Q: The target is a PIN domain-containing protein from Brevundimonas: MIHLDTQVVAWLYLRKTKNLSDVAKRLLRRSGAPVISPLVVVELEILTELGRINPPSVPDMIAALEDQIGLVQSDASMSAVAQAACRFGWTRDPFDRLIVANAMADGARLITADQMILRHFDQAVW

The starting nanobody, numbered sequentially along its chain, is: QVQLVESGGGLVQPGGSLRLSCAASGRGFEKYTINWVRQPPGKGLEWVSGIYYRNNFQVYADSVEGRFTIIRDNDKKMVYLQMTSLKTEDTAVYYCAKDPLKPLLGGDGLHSEGQGTQVTVSS

Modelled complex:
Amino acid sequence: MIHLDTQVVAWLYLRKTKNLSDVAKRLLRRSGAPVISPLVVVELEILTELGRINPPSVPDMIAALEDQIGLVQSDASMSAVAQAACRFGWTRDPFDRLIVANAMADGARLITADQMILRHFDQAVW
Amino acid sequence: QVQLVESGGGLVQPGGSLRLSCAASGRGFEKYTINWVRQPPGKGLEWVSGIYYRNNFQVYADSVEGRFTIIRDNDKKMVYLQMTSLKTEDTAVYYCAKDPLKPLLGGDGLHSEGQGTQVTVSS
Repeated sequence: MIHLDTQVVAWLYLRKTKNLSDVAKRLLRRSGAPVISPLVVVELEILTELGRINPPSVPDMIAALEDQIGLVQSDASMSAVAQAACRFGWTRDPFDRLIVANAMADGARLITADQMILRHFDQAVW
Repeated sequence: QVQLVESGGGLVQPGGSLRLSCAASGRGFEKYTINWVRQPPGKGLEWVSGIYYRNNFQVYADSVEGRFTIIRDNDKKMVYLQMTSLKTEDTAVYYCAKDPLKPLLGGDGLHSEGQGTQVTVSS
């Protein structure tokens, strides 16, 4: 099972696949449906509100990636994700923390270019 | 199934403009994300631009952003690529294709069914 962080989702939607590592590309080709935390959707909405990304809507963005690569959202319970988020303290960024915790709750690897996550989360890959 | 045919290529000088056309036939065109890909001389296929069928959202490769505009007309079953400020590195055979996201991840190559249309940018 492979999770994606917010940046990877944005790059896939914008077709900026040259920003992906060779490892990330291989995992996306060979793995089943990629998974996101529902917190990735919230972060995309905030980034859209801030003007950092400009999709027509985040629901359309998610629907497009579901159609093209089978993207699905994690159904891990909020309490399981919160419990996982309380087991580490190397980040105080709430989105990074909850997205990593959601990957932990699903027993999944996380595709991310974030160096802090790569350094501290054993299942982070790039 | 949808069939795509490219046209509108030609010889232009650097800084010139050209509009490529992609004519679709068959059914289901309005439900496909359509893309332009190009093959420069002696190189593999390179993605240029795409237009999502949902809300006609446009995406561009960094190398063409700000210079190229992709346009979709579902009533006429046409997609266009309006190219401006052309550079010699834009010289290629241009193809339109259905959404190539999986091939862009380095698996199977990009696919088109047409012959493509040649664009040559030289003085």

A: All structures and binding outcomes here are a model's predictions, not measurements.

Q: What happens with arginine in place of the binder's Gly107?

A: Gly107 only grazes the target's Arg29. The mutation is predicted to impair binding, so the starting design remains the reference, the best so far. No reliable complex emerges; repulsion between the two arginines is a possible cause.

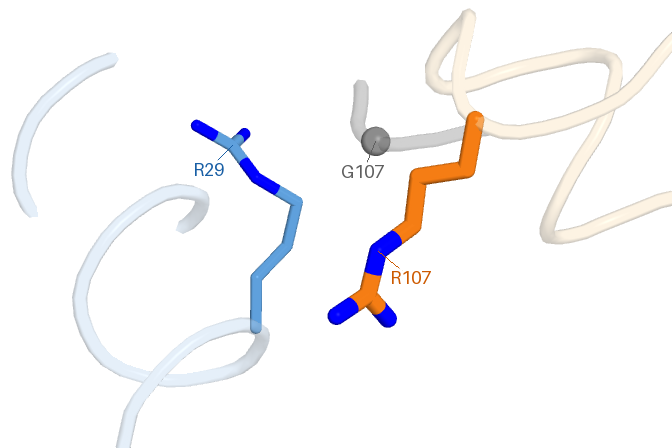
Arginine (orange) in place of Gly107 (gray), overlaid on the reference pose, with target Arg29 (blue). Each close-up shows one of several predicted models, with close polar atoms joined by dashes; the discussion ignores those that don't recur across predictions.

Q: And valine in place of Phe57, with asparagine in place of Gly107?

A: Phe57 nestles against target Tyr13, Leu14, Asn54, Pro55 and Pro56, while Gly107 skims target Arg29. This variant is far less likely to bind, by the model, and is dropped. Its position on the target is uncertain. Valine probably cannot cover the ring's broad patch, though asparagine may contribute.

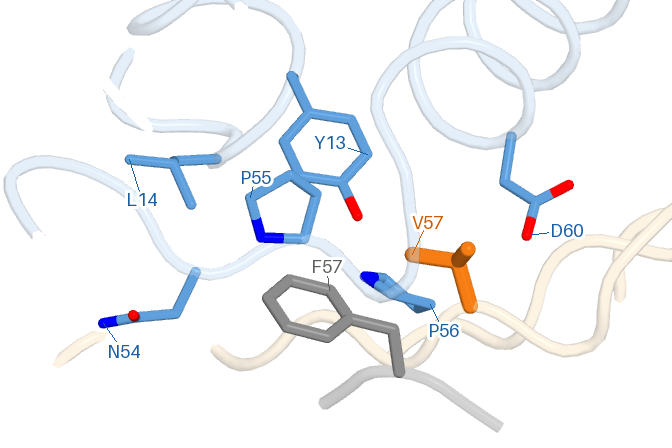
Valine in place of Phe57, with target Tyr13, Leu14, Asn54, Pro55 and Pro56.

Q: What about aspartate in place of Gly106 and proline in place of Gly107?

A: Both glycines just brush target Arg29. The pair is predicted to improve binding and enters the reference. Asp106 rests against that arginine, Pro107 still only brushes it, and binder Leu105 gains contact with target Thr17. Charge attraction or a stiffer loop could be responsible.

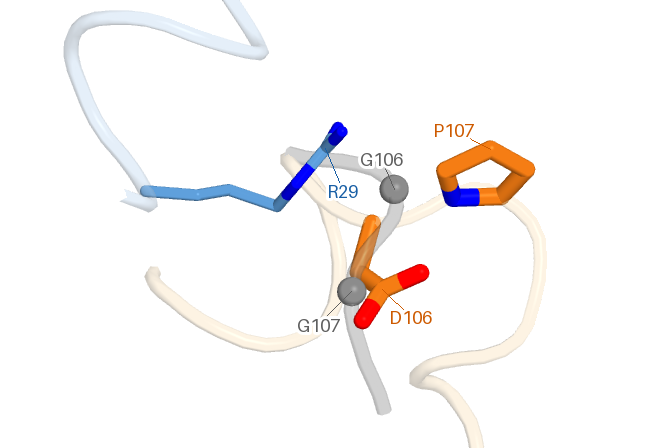
Aspartate and proline in place of Gly106 and Gly107, with target Arg29.

Q: How about methionine in place of Ile34 and aspartate in place of Asn55?

A: Ile34 has no lasting target contact; Asn55 touches target Pro56 and hydrogen-bonds to target Asp60. By the model, this variant is more likely to bind, and both mutations carry forward. Met34 also lacks lasting contact. Asp55 hydrogen-bonds to target Tyr13 and lies against target Pro56 and Asp60. The new bond may outweigh repulsion between the aspartates, but methionine's share is unknown.

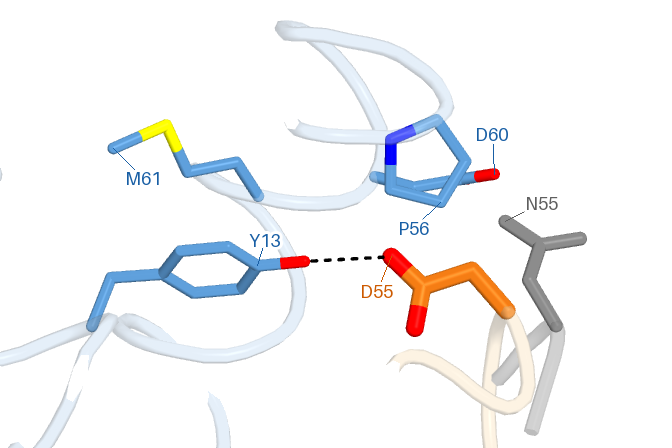
Aspartate in place of Asn55, with target Tyr13, Pro56 and Asp60.

Q: What does leucine do in place of Lys102?

A: Lys102 leans on target Ile69. Predicted binding is about unchanged, so the reference stands. Leucine keeps that contact, and binder Leu105 adds one with target Lys25. Either side chain's hydrocarbon portion seems sufficient here.

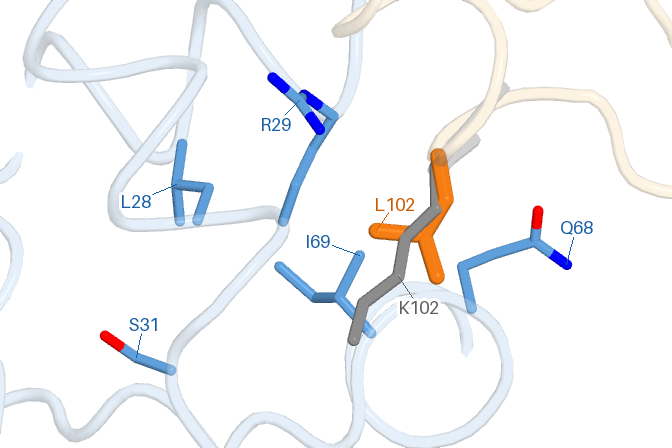
Leucine in place of Lys102, with target Leu28, Arg29, Gln68 and Ile69.

Q: And arginine in place of Asn35, with phenylalanine in place of Tyr52?

A: Both original residues hydrogen-bond to target Arg15. Tyr52 also bonds to the backbone of target Tyr13 and fits against target Tyr13, Arg15 and Ala64. The mutations are predicted to impair binding severely and are discarded. No dependable pose is found. Phenylalanine lacks the bonding hydroxyl, and arginine brings positive charge toward Arg15; either could be the cause.

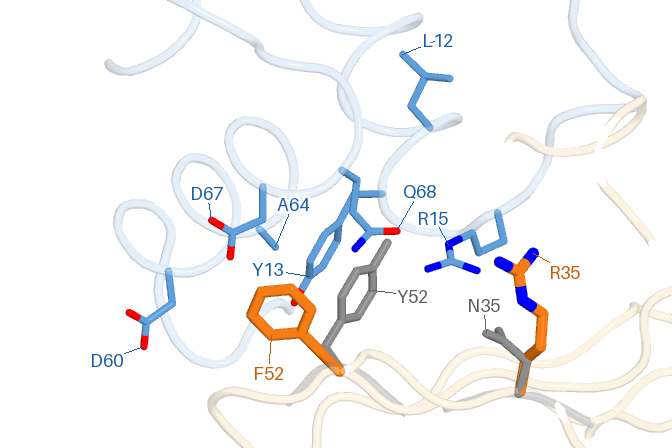
Arginine and phenylalanine in place of Asn35 and Tyr52, overlaid on the reference pose, with target Tyr13, Arg15 and Ala64.

Q: What comes of valine in place of Pro100?

A: Pro100 scarcely reaches target Gln68. Valine makes the nanobody more likely to bind, by the model, and joins the reference. It only grazes target Arg15 and Gln68, so contacts do not explain the gain. Removing proline's backbone constraint might let the loop settle better.

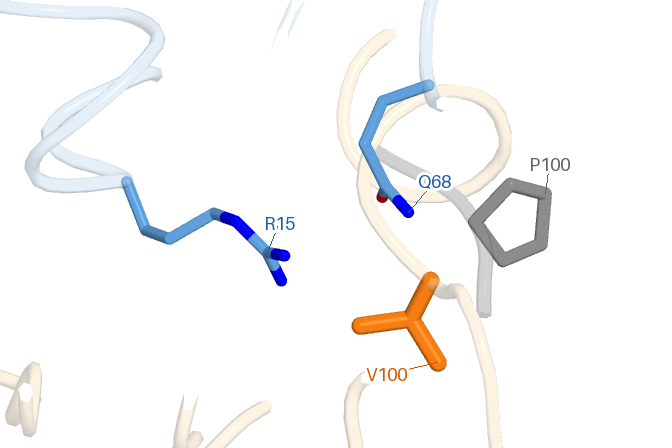
Valine in place of Pro100, with target Arg15 and Gln68.

Q: What about glutamine in place of Lys102 and asparagine in place of Leu104?

A: Lys102 meets target Ile69, and Leu104 lies against target Arg15. The model makes this variant much less likely to bind, so neither mutation stays. It has no well-defined placement. Small, polar asparagine may lose leucine's packing, although glutamine's effect cannot be separated.

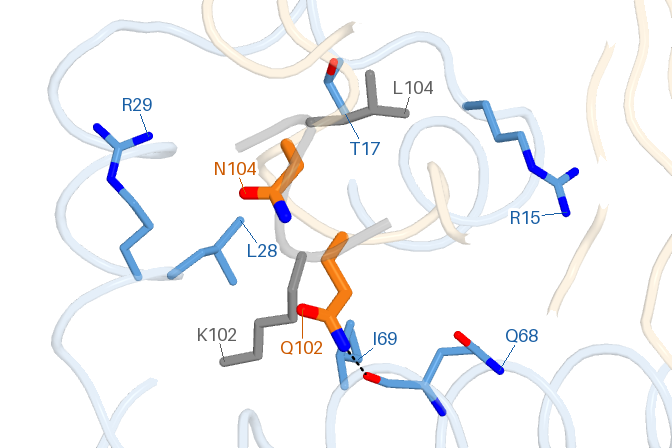
Glutamine and asparagine in place of Lys102 and Leu104, with target Arg15, Thr17 and Ile69.

Q: And tryptophan in place of Asp55, with histidine in place of Leu104?

A: Asp55 bonds to target Tyr13 beside target Pro56 and Asp60; Leu104 contacts target Arg15. The pair is predicted to impair binding greatly, and the reference holds. No trustworthy complex emerges. Tryptophan may crowd a small polar site, or histidine may substitute poorly for leucine's nonpolar surface.

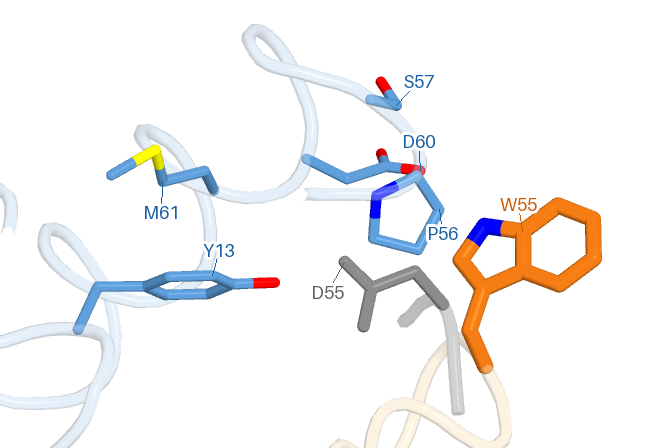
Tryptophan in place of Asp55, overlaid on the reference pose, with target Tyr13, Pro56 and Asp60.

Q: With Val100 now in the binder, what does leucine do in place of Lys102?

A: Lys102 still rests on target Ile69. The variant is about as likely to bind as the reference, by the model, so lysine stays. Leucine preserves the contact, while binder Leu104 loses target Arg15. The positive charge again appears dispensable.

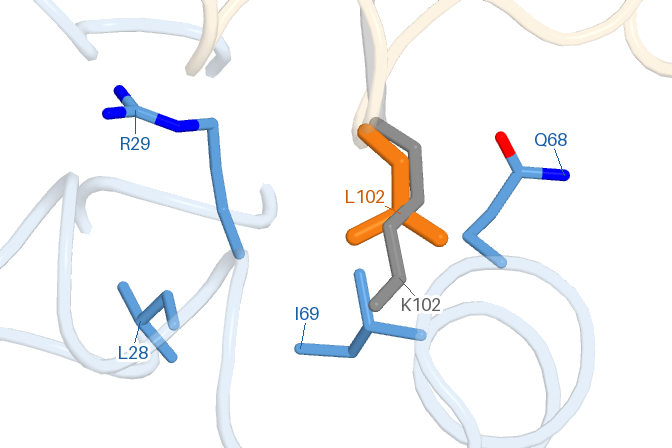
Leucine in place of Lys102, with target Leu28, Arg29, Gln68 and Ile69.

Q: How does glutamate fare in place of Leu105?

A: Leu105 sits among target Thr17, Leu28 and Arg29, with a backbone hydrogen bond to that arginine. Glutamate is predicted to impair binding sharply and is not kept. The model cannot place this variant reliably. Burying a charge against Leu28 probably costs more than attraction to Arg29 repays.

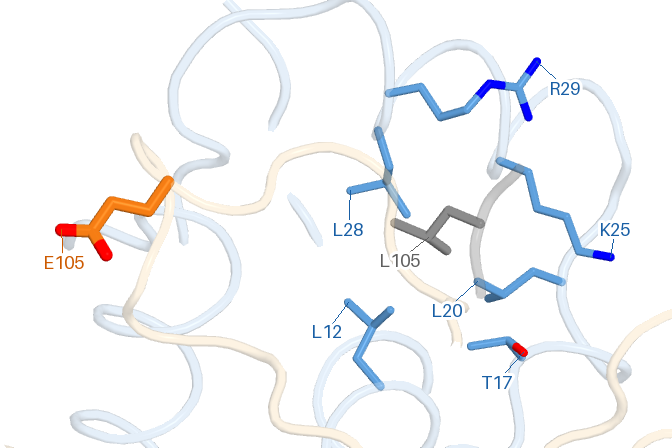
Glutamate in place of Leu105, overlaid on the reference pose, with target Thr17, Leu28 and Arg29.

Q: What about tyrosine in place of Val59 and glutamate in place of Lys102?

A: Val59 touches target Leu14 and Arg15, and Lys102 touches target Ile69. Binding becomes far less likely, by the model, leaving the reference as it is. With no convincing pose, the reason is tentative: tyrosine may be too bulky, or glutamate ill suited to nonpolar Ile69.

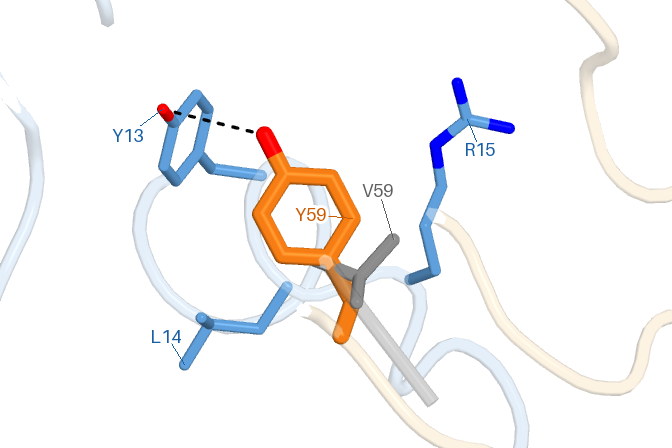
Tyrosine in place of Val59, with target Tyr13, Leu14 and Arg15.

Q: And glutamate in place of Pro103?

A: Pro103 makes no persistent target contact. The mutation is predicted to improve binding, giving a new reference. Glutamate makes none either, and binder Leu105 loses target Thr17, so contacts leave the gain unexplained. Altered loop flexibility or distant attraction to the target's basic residues might contribute.

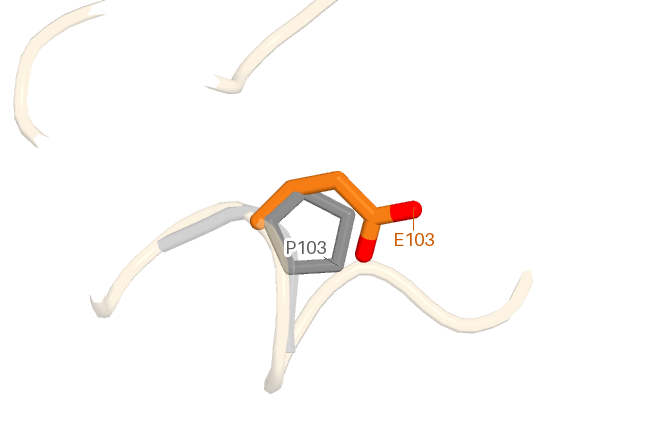
Glutamate in place of Pro103, with no target residue close enough to draw.

Q: What happens with tryptophan in place of Tyr52?

A: Tyr52 lies against target Tyr13, Arg15 and Ala64, hydrogen-bonding to Arg15 and the Tyr13 backbone. By the model, the variant is much less likely to bind, so tyrosine remains. Tryptophan keeps the packing and a bond to Tyr13, but loses the bond to Arg15. Binder Arg54 shifts its salt bridge from target Asp67 to Asp60, while binder Asp55 and Leu101 lose target Asp60 and Gln68, respectively. The larger ring seems to unsettle its neighbors.

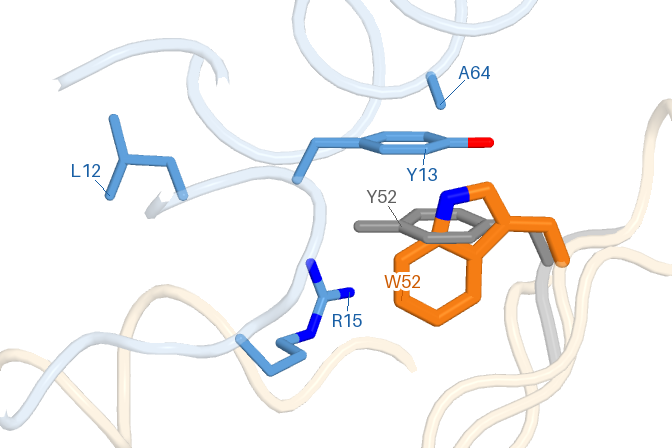
Tryptophan in place of Tyr52, with target Leu12, Tyr13, Arg15 and Ala64.

Q: And methionine in place of Asp55?

A: Asp55 hydrogen-bonds to target Tyr13 and touches target Pro56 and Asp60. Methionine is predicted to impair binding heavily and is set aside. It retains only Pro56. Binder Val59 loses target Arg15, and binder Leu105 trades packing against target Arg29 for Leu12. The polar bond apparently matters more than relieving charge repulsion.

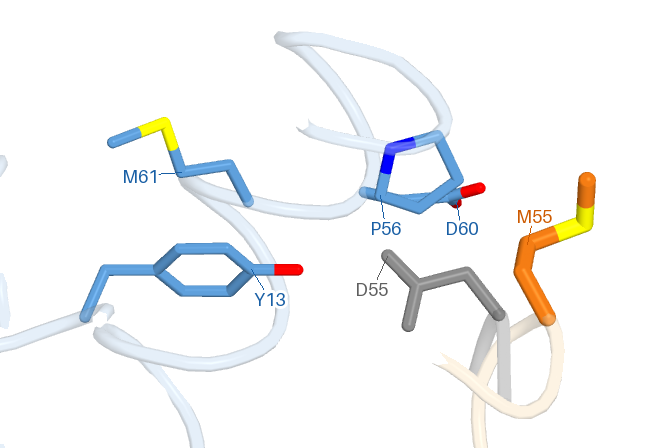
Methionine in place of Asp55, with target Tyr13, Pro56 and Asp60.

Q: What about restoring asparagine in place of Asp55 and glycine in place of Asp106?

A: Asp55 bonds to target Tyr13 beside target Pro56 and Asp60, and Asp106 rests on target Arg29. The variant is less likely to bind, by the model, so both aspartates stay. Asn55 touches only Pro56, and Gly106 hardly reaches Arg29. Binder Val59 and Leu104 lose target Arg15, Leu104 also loses target Thr17, and binder Leu105 gains target Leu12. At least one aspartate seems useful, though this pair cannot show which.

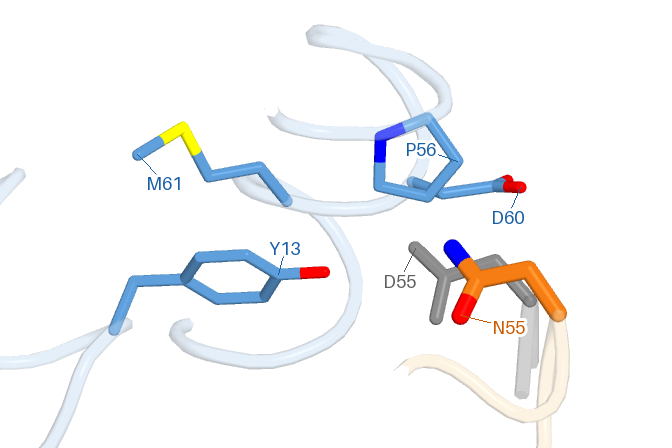
Asparagine in place of Asp55, with target Tyr13, Pro56 and Asp60.

Q: Which design is best overall?

A: The reference carrying Met34, Asp55, Val100, Glu103, Asp106 and Pro107. By the model, it is far more likely to bind than the starting nanobody, and its interface is confidently predicted.

Its sequence is: QVQLVESGGGLVQPGGSLRLSCAASGRGFEKYTMNWVRQPPGKGLEWVSGIYYRDNFQVYADSVEGRFTIIRDNDKKMVYLQMTSLKTEDTAVYYCAKDVLKELLDPDGLHSEGQGTQVTVSS

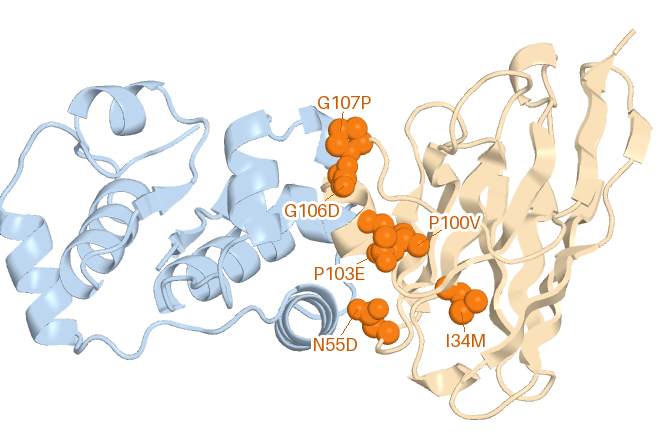
The final complex, with the target pale blue, the binder pale orange and side chains that differ from the start as orange spheres.

Q: What does this target want from a binder?

A: The predictions favor aromatic and aliphatic side chains around target Tyr13, Leu14 and Arg15: binder Tyr52 with its hydrogen bonds, Phe57 with its broad ring, Trp47 and compact Val59. They also favor the binder's loop leucines, with Leu101 against target Arg15, Gln68 and Ile69, Leu104 against target Arg15 and Thr17, and Leu105 against target Leu28 and Arg29.

Polar partners complete the modelled interface. Binder Asp55 bonds to target Tyr13, and binder Asp106 meets target Arg29. Binder Tyr53 and Arg54 pair with target Asp67, binder Asp62 with target Lys16, and binder Asp99 with target Gln68, though no variant probes these four or Trp47. Binder position 102 accepts lysine or leucine, while valine at 100 and glutamate at 103 are preferred to proline despite little direct contact.

In the binder, the predictions argue against tryptophan at 52, methionine at 55, glutamate at 105 and arginine at 107. Shrinking Phe57, enlarging Val59 or Asn35, removing the Tyr52 hydroxyl and making Leu104 polar also look risky, though that evidence comes only from paired mutations.